# Nanobody changes against a Halorussus zinc-ribbon protein

The target was a zinc-ribbon domain-containing protein from Halorussus, possibly just one domain of it: MSDDANVSVDRTDREESGGDSEALRARVESLEETVETLTRRLSDLEGNVTWMARHQAAETGNGACPNCNTGGALTVERAPTGKKEVRCTNCDESLR

The starting binder was a 122-residue nanobody (VHH): QVQLQESGGGLVQAGGSLRLSCAASGRTSGIYEMGWFRQAPGKEREFVAAVEWSDGSTYNADSVKGRFTISRDNAKNTVSLQMNSLKPEDTAVYYCAAEAATYSPHTSKWYWGQGTQVTVSS

Modelled complex:
Amino acid sequence: MSDDANVSVDRTDREESGGDSEALRARVESLEETVETLTRRLSDLEGNVTWMARHQAAETGNGACPNCNTGGALTVERAPTGKKEVRCTNCDESLR
Amino acid sequence: QVQLQESGGGLVQAGGSLRLSCAASGRTSGIYEMGWFRQAPGKEREFVAAVEWSDGSTYNADSVKGRFTISRDNAKNTVSLQMNSLKPEDTAVYYCAAEAATYSPHTSKWYWGQGTQVTVSS
């Protein structure tokens, strides 16, 4: 039975049976879908936090930067074009 | 993240014209706005003109309105500044600048080129 059928033994690098390869592809696809879903959820949460931080800084004149997590670092300033923006004084990025 | 390369500067007589160009490379998918600024010796850098990437709208500083026109190449991440009726007071180093997203799509920075000299002789 098995032994030489032990194709797999010595030359294990023959791909495993088609079923195993199919199962692995299905798992890869499932994981890729999960990563995509988690990535989308993360992006949405980051957007929500950034929106809240921008509005808090506009109301209060400061706030914690959601990008670098530095407290009190947000300030309302003017961009080079003269438009108002909320900028972090620690990481030097503006919130959009 | 975003690199900017200006071109087109030089020496021109008063009343003449010059066209500056700026090409953006790198992570150009996150550009929100591109424009031109200038700095004369001993003065602070000042805004000249910009294009909003979302709708293509443009705006100019009052000092150049009617004489300078900024335009965007739709197929490329390039802006141009057509400068007409040049005056000696337009002499400056002209900088291309872009506001673009960082690694986060929710934050941005301003990126600057190296500048190109424009000299208007009388």
């Amino acid at each position: 039975m098995s032994d030489d059928a032990n194709v797999s033994v010595d030359r294990t690098d023959r791909e495993e049976s088609g079923g195993d390869s199919e199962a692995l592809r299905a798992r890869v696809e499932s994981l890729e879908e999960t990563v995509e879903t988690l990535t989308r959820r993360l992006s949405d949460l980051e957007g929500n936090v950034t929106w809240m931080a921008r509005h808090q800084a506009a109301e209060t004149g400061n706030g914690a930067c959601p990008n670098c997590n530095t407290g009190g670092a947000l300030t309302v300033e003017r961009a080079p074009t003269g438009k108002k923006e909320v900028r972090c004084t620690n990481c030097d990025e503006s919130l959009r | 993240q975003v690199q900017l390369q200006e071109s087109g500067g030089g020496l021109v007589q008063a009343g003449g014209s010059l066209r500056l160009s700026c090409a953006a490379s790198g992570r150009t998918s996150g550009i929100y706005e591109m424009g031109w600024f200038r700095q004369a010796p001993g003065k602070e850098r000042e805004f000249v003109a910009a294009v909003e990437w979302s709708d293509g709208s443009t705006y100019n500083a009052d000092s150049v309105k009617g004489r300078f026109t900024i335009s965007r190449d739709n197929a490329k991440n390039t802006v141009s500044l057509q400068m007409n009726s040049l005056k000696p007071e337009d002499t400056a180093v002209y900088y291309c600048a872009a506001e673009a997203a960082t690694y986060s799509p929710h934050t941005s920075k301003w990126y600057w080129g190296q500048g190109t000299q424009v000299t208007v002789s009388s």

The site on the target spanned a helix (S43 to T50), loop residues around N67, a stretch from A79 to E85, and the end of the chain from D92 to R96. The nanobody's CDR3 paired backbone to backbone with target S94 and R96 and reached across to the helix. Binder E33 and E52 formed salt bridges with target K83, while framework aromatics covered target P80 and T81.

All structures and effects below are a model's predictions, plausible but not checked by experiment. Numbering is sequential along each chain and follows no antibody scheme. Each mutant was made from, and compared with, the best design at that point, called the parent.

## Y32D, T102S and H106Y

Combining Y32D, T102S and H106Y gave a predicted gain. In CDR1, Y32 had rested against target R96, and the aspartate formed a salt bridge with it. In CDR3, Y106 kept histidine's place on the target helix and added packing and a hydrogen bond to target S43. S102 still hydrogen-bonded to target E93 but no longer packed against it. The contributions could not be separated, and all three changes were carried forward.

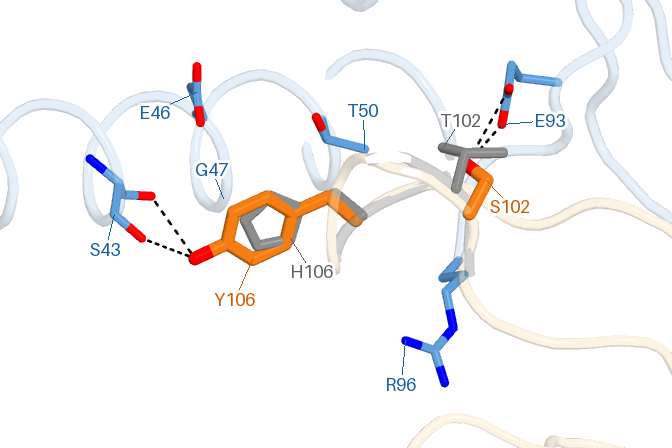
H106Y and T102S near target S43, E46, T50 and E93, with old side chains in gray, new ones in orange and target residues in blue. Dashes in these pictures mark polar contacts in a single prediction; only those that persist from model to model count as bonds in the text.

## D32Y, A101P and Y106L

With D32Y, A101P and Y106L, predicted binding was much weaker, and the model could not place the nanobody reliably. The changes removed the charge facing target R96, put a rigid proline where A101 had touched that arginine, and took away the side-chain hydrogen bonding available at the helix. Any of these might have been responsible.

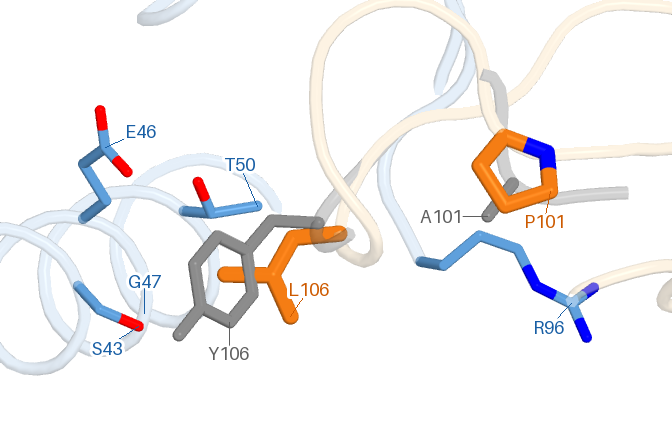
Y106L and A101P with target S43, E46, G47, T50 and R96.

## G30L and K109G

G30L with K109G was predicted to weaken binding. The backbone of G30 had hydrogen-bonded to target R96, which leucine only grazed. K109 had lain against target E93, a natural neighbor for a positive side chain, and glycine made no lasting contact. The parent was kept.

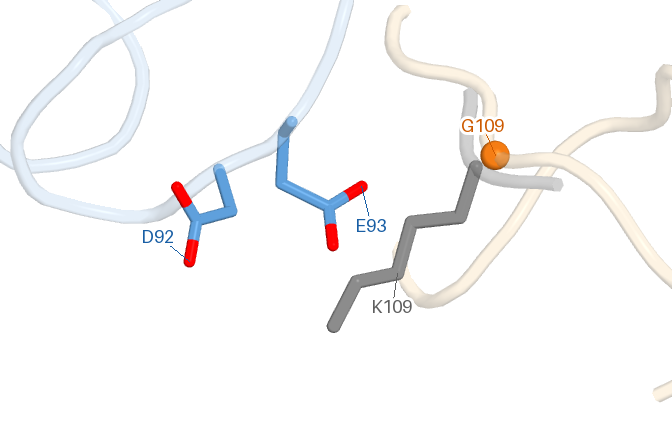
K109G beside target D92 and E93.

## D32S and E99W

D32S and E99W produced a large predicted loss, with no dependable binding arrangement. In the parent, D32 had paired with target R96 and E99 with target K83. Removing both acids may have outweighed any relief of the repulsion between binder E99 and target E85.

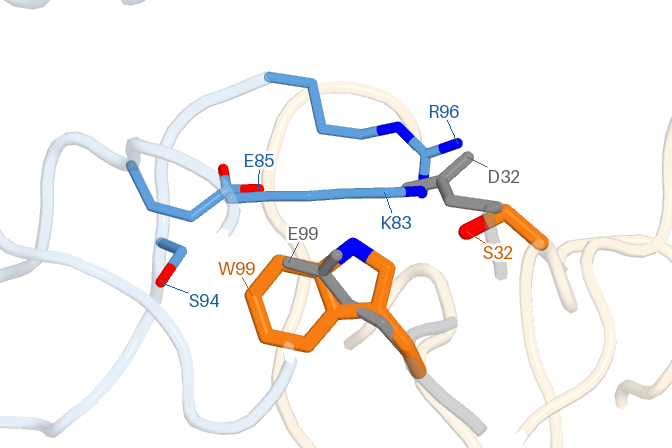
E99W and D32S with target K83, E85, S94 and R96.

## P105Y and Y106R

P105Y plus Y106R left predicted binding about the same. Y105 kept the backbone hydrogen bond to target R96. R106 reproduced most of tyrosine's helix contacts, including the hydrogen bonds to target S43, suggesting that a long polar side chain could stand in for the ring. Neither change was adopted.

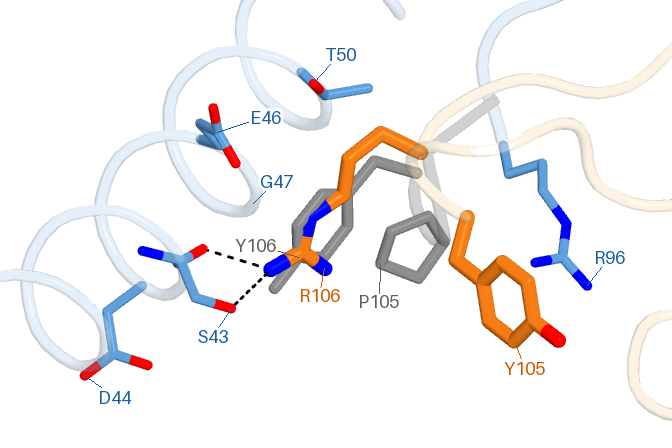
Y106R and P105Y with target S43, E46, G47, T50 and R96.

## S102T and S104N

S102T and S104N together were predicted to strengthen binding. Restoring threonine at 102 recovered the packing on target E93 while keeping the hydrogen bond. S104 had made no lasting contact, whereas the longer asparagine reached target N67 and hydrogen-bonded to it. Either could have helped, and this mutant became the parent.

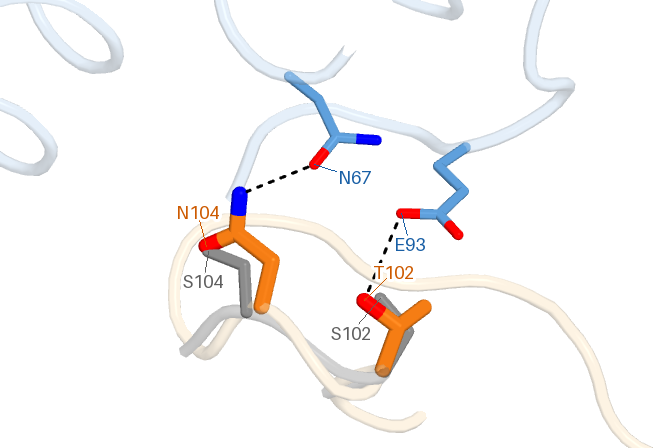
S102T and S104N beside target N67 and E93.

## T107F

T107F alone brought a predicted loss. Threonine had packed between target N67 and E93 and hydrogen-bonded to E93. Phenylalanine extended the packing to target P66 and L95 but could not make that bond, and binder N104 lost its bond to target N67. The rigid ring may have fitted awkwardly here, and it was not kept.

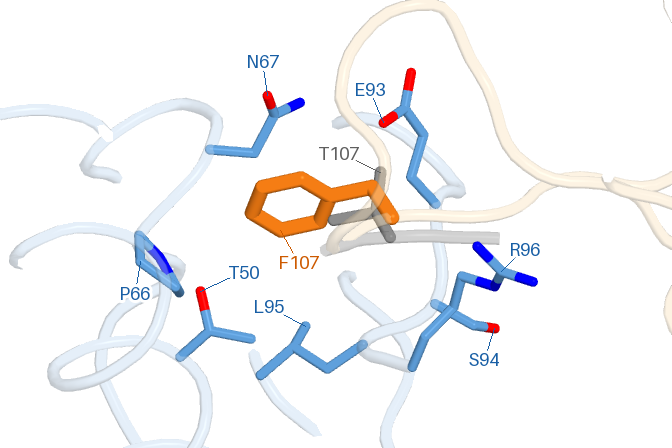
T107F among target P66, N67, E93 and L95.

## S108T

S108T made no appreciable difference to predicted binding. Like serine, threonine paired through its backbone with target S94 and packed on target R96. The extra methyl group seemed tolerable, although binder A101 lost contact with the arginine. Serine stayed.

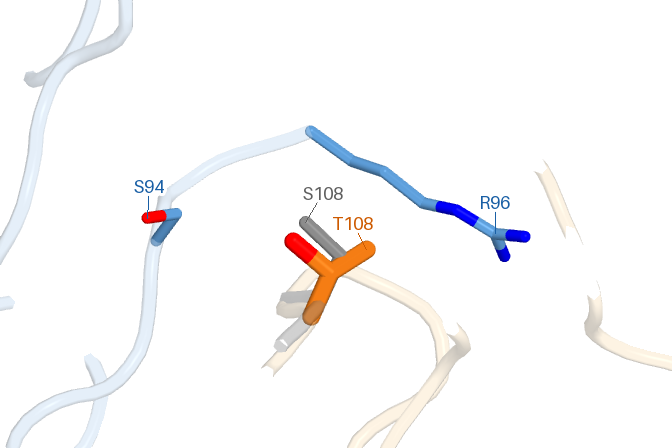
S108T beside target S94 and R96.

## D32Y and T107F

Pairing D32Y with T107F was predicted to weaken binding sharply. F107 again spread over the target's N67 loop, and Y32 merely packed on target R96 where aspartate had formed a salt bridge. The arginine paired with binder E99 instead and lost its contacts with binder A101 and P105. Because T107F alone had cost less on the same parent, the comparison pointed to a real contribution from D32.

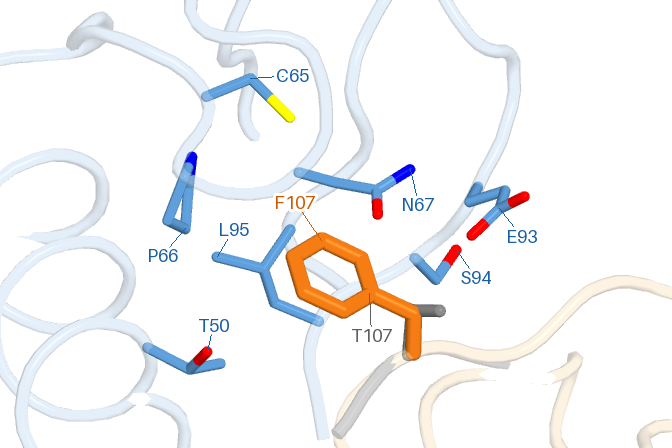
T107F with target C65, P66, N67, E93 and L95.

## E33H and P105Q

Predicted binding was weaker after E33H and P105Q. E33 had formed a salt bridge with target K83, which the mostly neutral histidine hardly reached. Q105 retained the backbone bond to target R96, but binder T102 and N104 lost their hydrogen bonds to the target. Both the missing charge and a less constrained CDR3 were plausible causes.

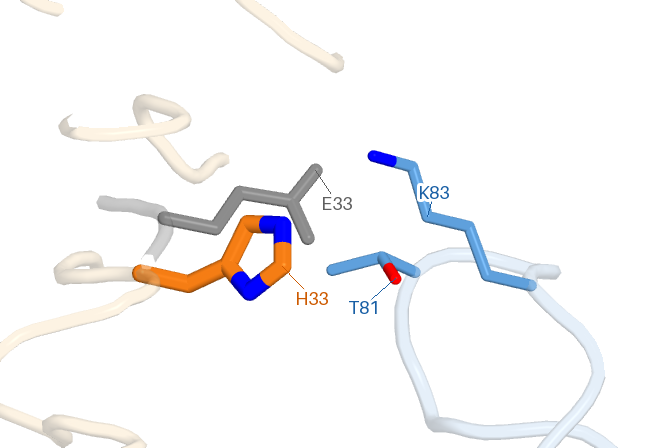
E33H near target T81 and K83.

## E52D and S108G

E52D with S108G led to a large predicted loss and left the model unsure where the nanobody sat. E52 had only brushed target K83 in this parent, and aspartate would have had less reach. S108 had paired with the backbone of target S94, an arrangement that flexible glycine might have destabilized. Neither explanation was tested separately.

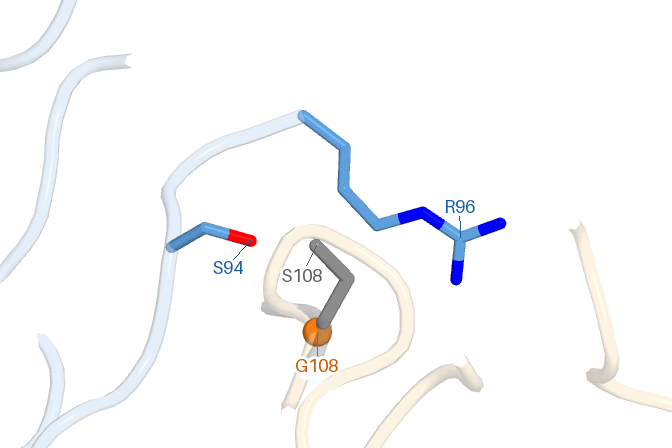
S108G with target S94 and R96.

## T107M

For T107M, predicted binding was stronger. Methionine gave up threonine's hydrogen bond to target E93 but kept the packing on N67 and E93 and extended it to target S94 and L95. Unlike phenylalanine, it left the bond between binder N104 and target N67 intact. A flexible hydrophobic chain apparently filled this space without disturbing its neighbors, and the mutant became the parent.

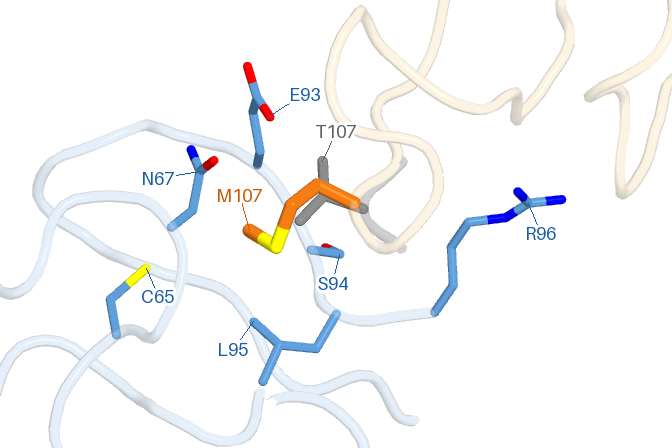
T107M among target N67, E93, S94 and L95.

## Y106D

Y106D caused a large predicted loss. Aspartate kept the backbone pairing with target R96 and touched target T50, but lost tyrosine's contacts with S43, E46 and G47. It was probably too short to span the helix surface that histidine, tyrosine and arginine had covered, and it brought a negative charge toward target D44 and E46.

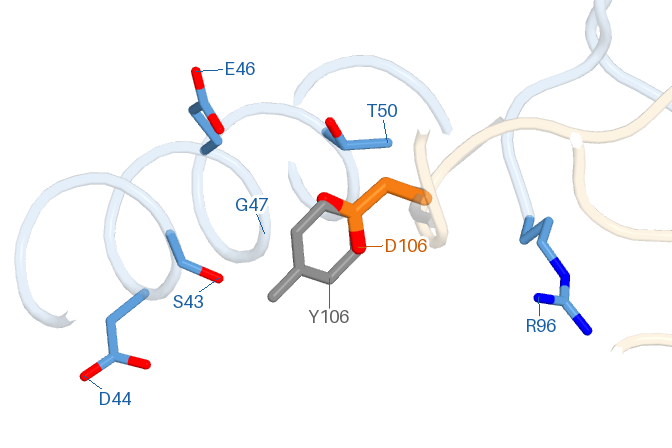
Y106D with target S43, D44, E46, G47, T50 and R96.

## D32W and Y59R

The D32W and Y59R mutant was predicted to bind much more weakly. Tryptophan replaced the salt bridge to target R96 with packing, and that arginine again traded binder A101 and P105 for E99. Binder N104 moved from target N67 to the helix. Position 59 in CDR2 was marginal both times, skimming target K83 as tyrosine and T81 as arginine, so the change at 32 seemed the likelier cause.

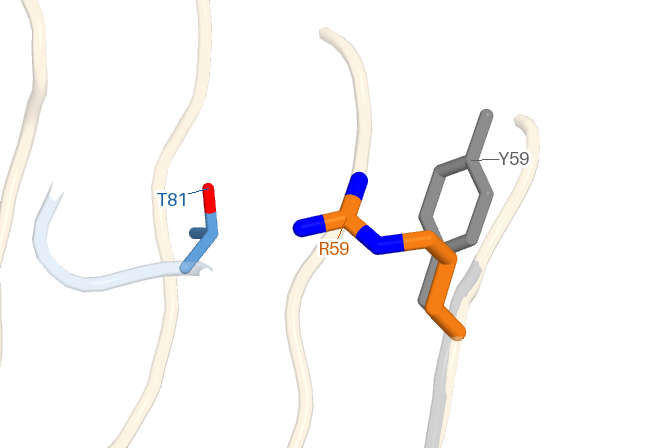
Y59R near target T81, with the old binder laid onto the new pose.

## A101Y

On its own, A101Y was predicted to weaken binding greatly. Tyrosine packed on target R96 as alanine had, but the arginine lost its hydrogen bond to the backbone of binder P105 and paired with binder E99. The larger side chain probably pushed R96 out of its favored position.

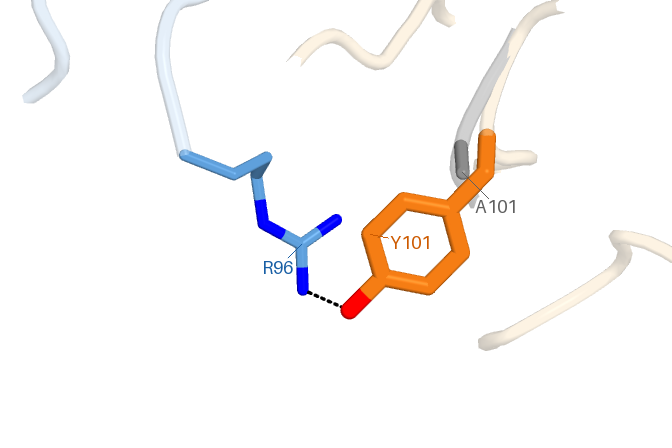
A101Y beside target R96.

## A101M, M107Q and S108E

A large predicted loss followed A101M, M107Q and S108E, and no trustworthy complex emerged. Both small residues touching target R96 had been enlarged, and a polar amide had replaced the methionine lying on target L95. E108 also added an acid near the target's acidic D92 and E93. The effects could not be told apart.

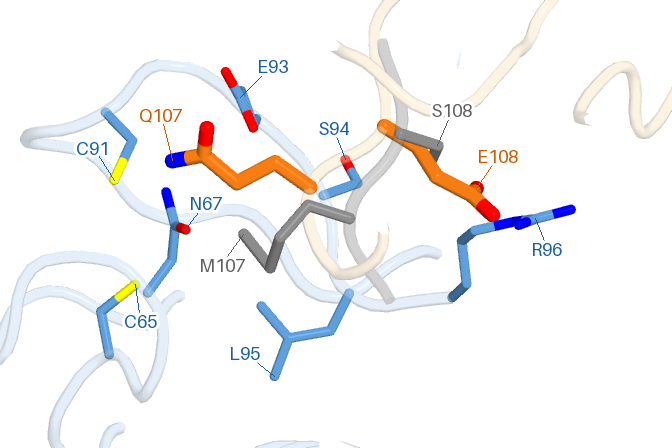
M107Q and S108E with target N67, E93, S94, L95 and R96, the mutant laid onto the parent's pose.

## S108Y

Predicted binding was far weaker with S108Y. Tyrosine preserved serine's backbone pairing with target S94 and its packing on target R96. However, the arginine left binder A101 and P105 for E99, and binder N104 lost target N67. Since threonine had been tolerated, the bulk of the ring was the likely problem.

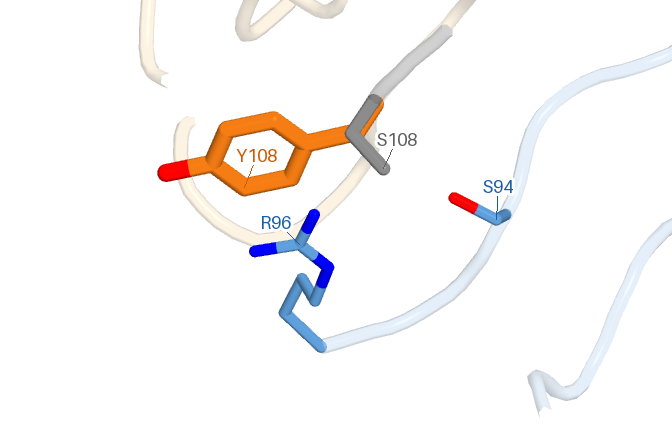
S108Y beside target S94 and R96.

## A50L and P105I

A50L and P105I resulted in a large predicted loss. Binder A50 in CDR2 had made no lasting contact, whereas leucine reached target T81 and binder F47 shifted from T81 to P80. I105 kept the backbone bond to target R96, but binder T102 and N104 lost their hydrogen bonds. Crowding near T81 or an altered CDR3 could have been responsible, though proline had been replaced without a net cost in the P105Y and Y106R mutant.

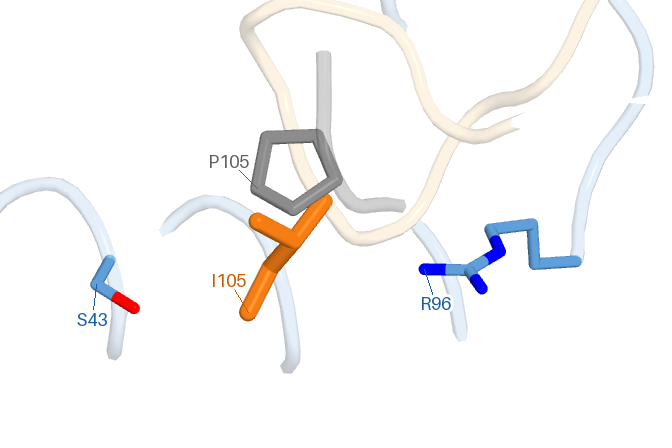
P105I with target S43 and R96.

## E33Y, Y59H and N104L

Together, E33Y, Y59H and N104L were predicted to weaken binding substantially. Y33 hydrogen-bonded to target K83 and packed on it but offered no charge, and binder E52 also lost its salt bridge to that lysine. H59 gave up tyrosine's faint contact with K83. L104 could not make asparagine's hydrogen bond to target N67, and the side-chain bonds from binder T102 and Y106 disappeared too. No single change could be blamed.

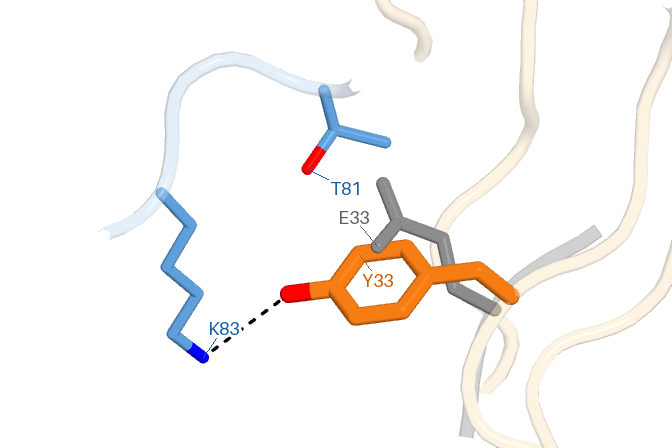
E33Y near target T81 and K83.

## The resulting design

The best design was the T107M mutant: QVQLQESGGGLVQAGGSLRLSCAASGRTSGIDEMGWFRQAPGKEREFVAAVEWSDGSTYNADSVKGRFTISRDNAKNTVSLQMNSLKPEDTAVYYCAAEAATYNPYMSKWYWGQGTQVTVSS

It differed from the start by Y32D, S104N, H106Y and T107M, with position 102 back at its original threonine. Its predicted binding was much stronger than that of the starting nanobody, and its interface was modeled with confidence.

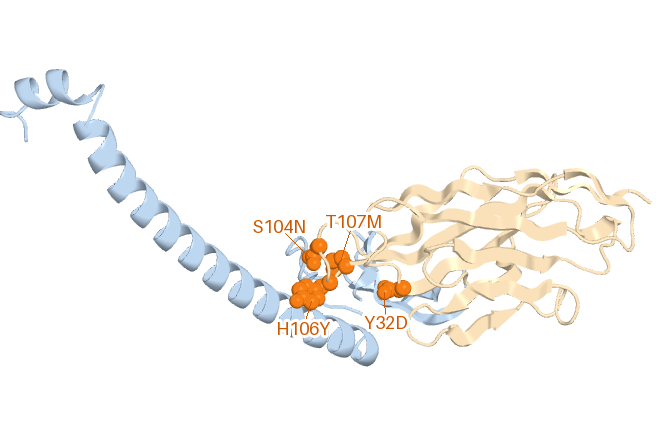
The whole final complex, with the target in pale blue, the binder in pale orange and side chains that differ from the start as orange spheres.

## What the target wanted

The predictions favored a CDR3 paired with the end of the target chain, through the backbones of binder 106 and 108. Around target R96 they favored an aspartate at binder 32 and small side chains nearby: alanine at 101 and serine or threonine at 108. An aromatic at any of these three positions went with large predicted losses.

On the target helix, the predictions favored a large hydrogen-bonding residue at binder 106, with tyrosine retained and arginine apparently tolerated, and they disfavored aspartate. At 107, flexible methionine did better than threonine, and phenylalanine did worse. Binder T102 and N104 supplied polar partners for target E93 and N67, though their benefit was seen only jointly.

The best design also kept the acids E33 and E52 facing target K83, and the aromatics F37, F47, W110 and W112 over target P80 and T81. Overall, the predictions favored keeping charged partners for both K83 and R96, and avoiding bulk that rearranged the contacts around R96 or broke the hydrogen bond to N67.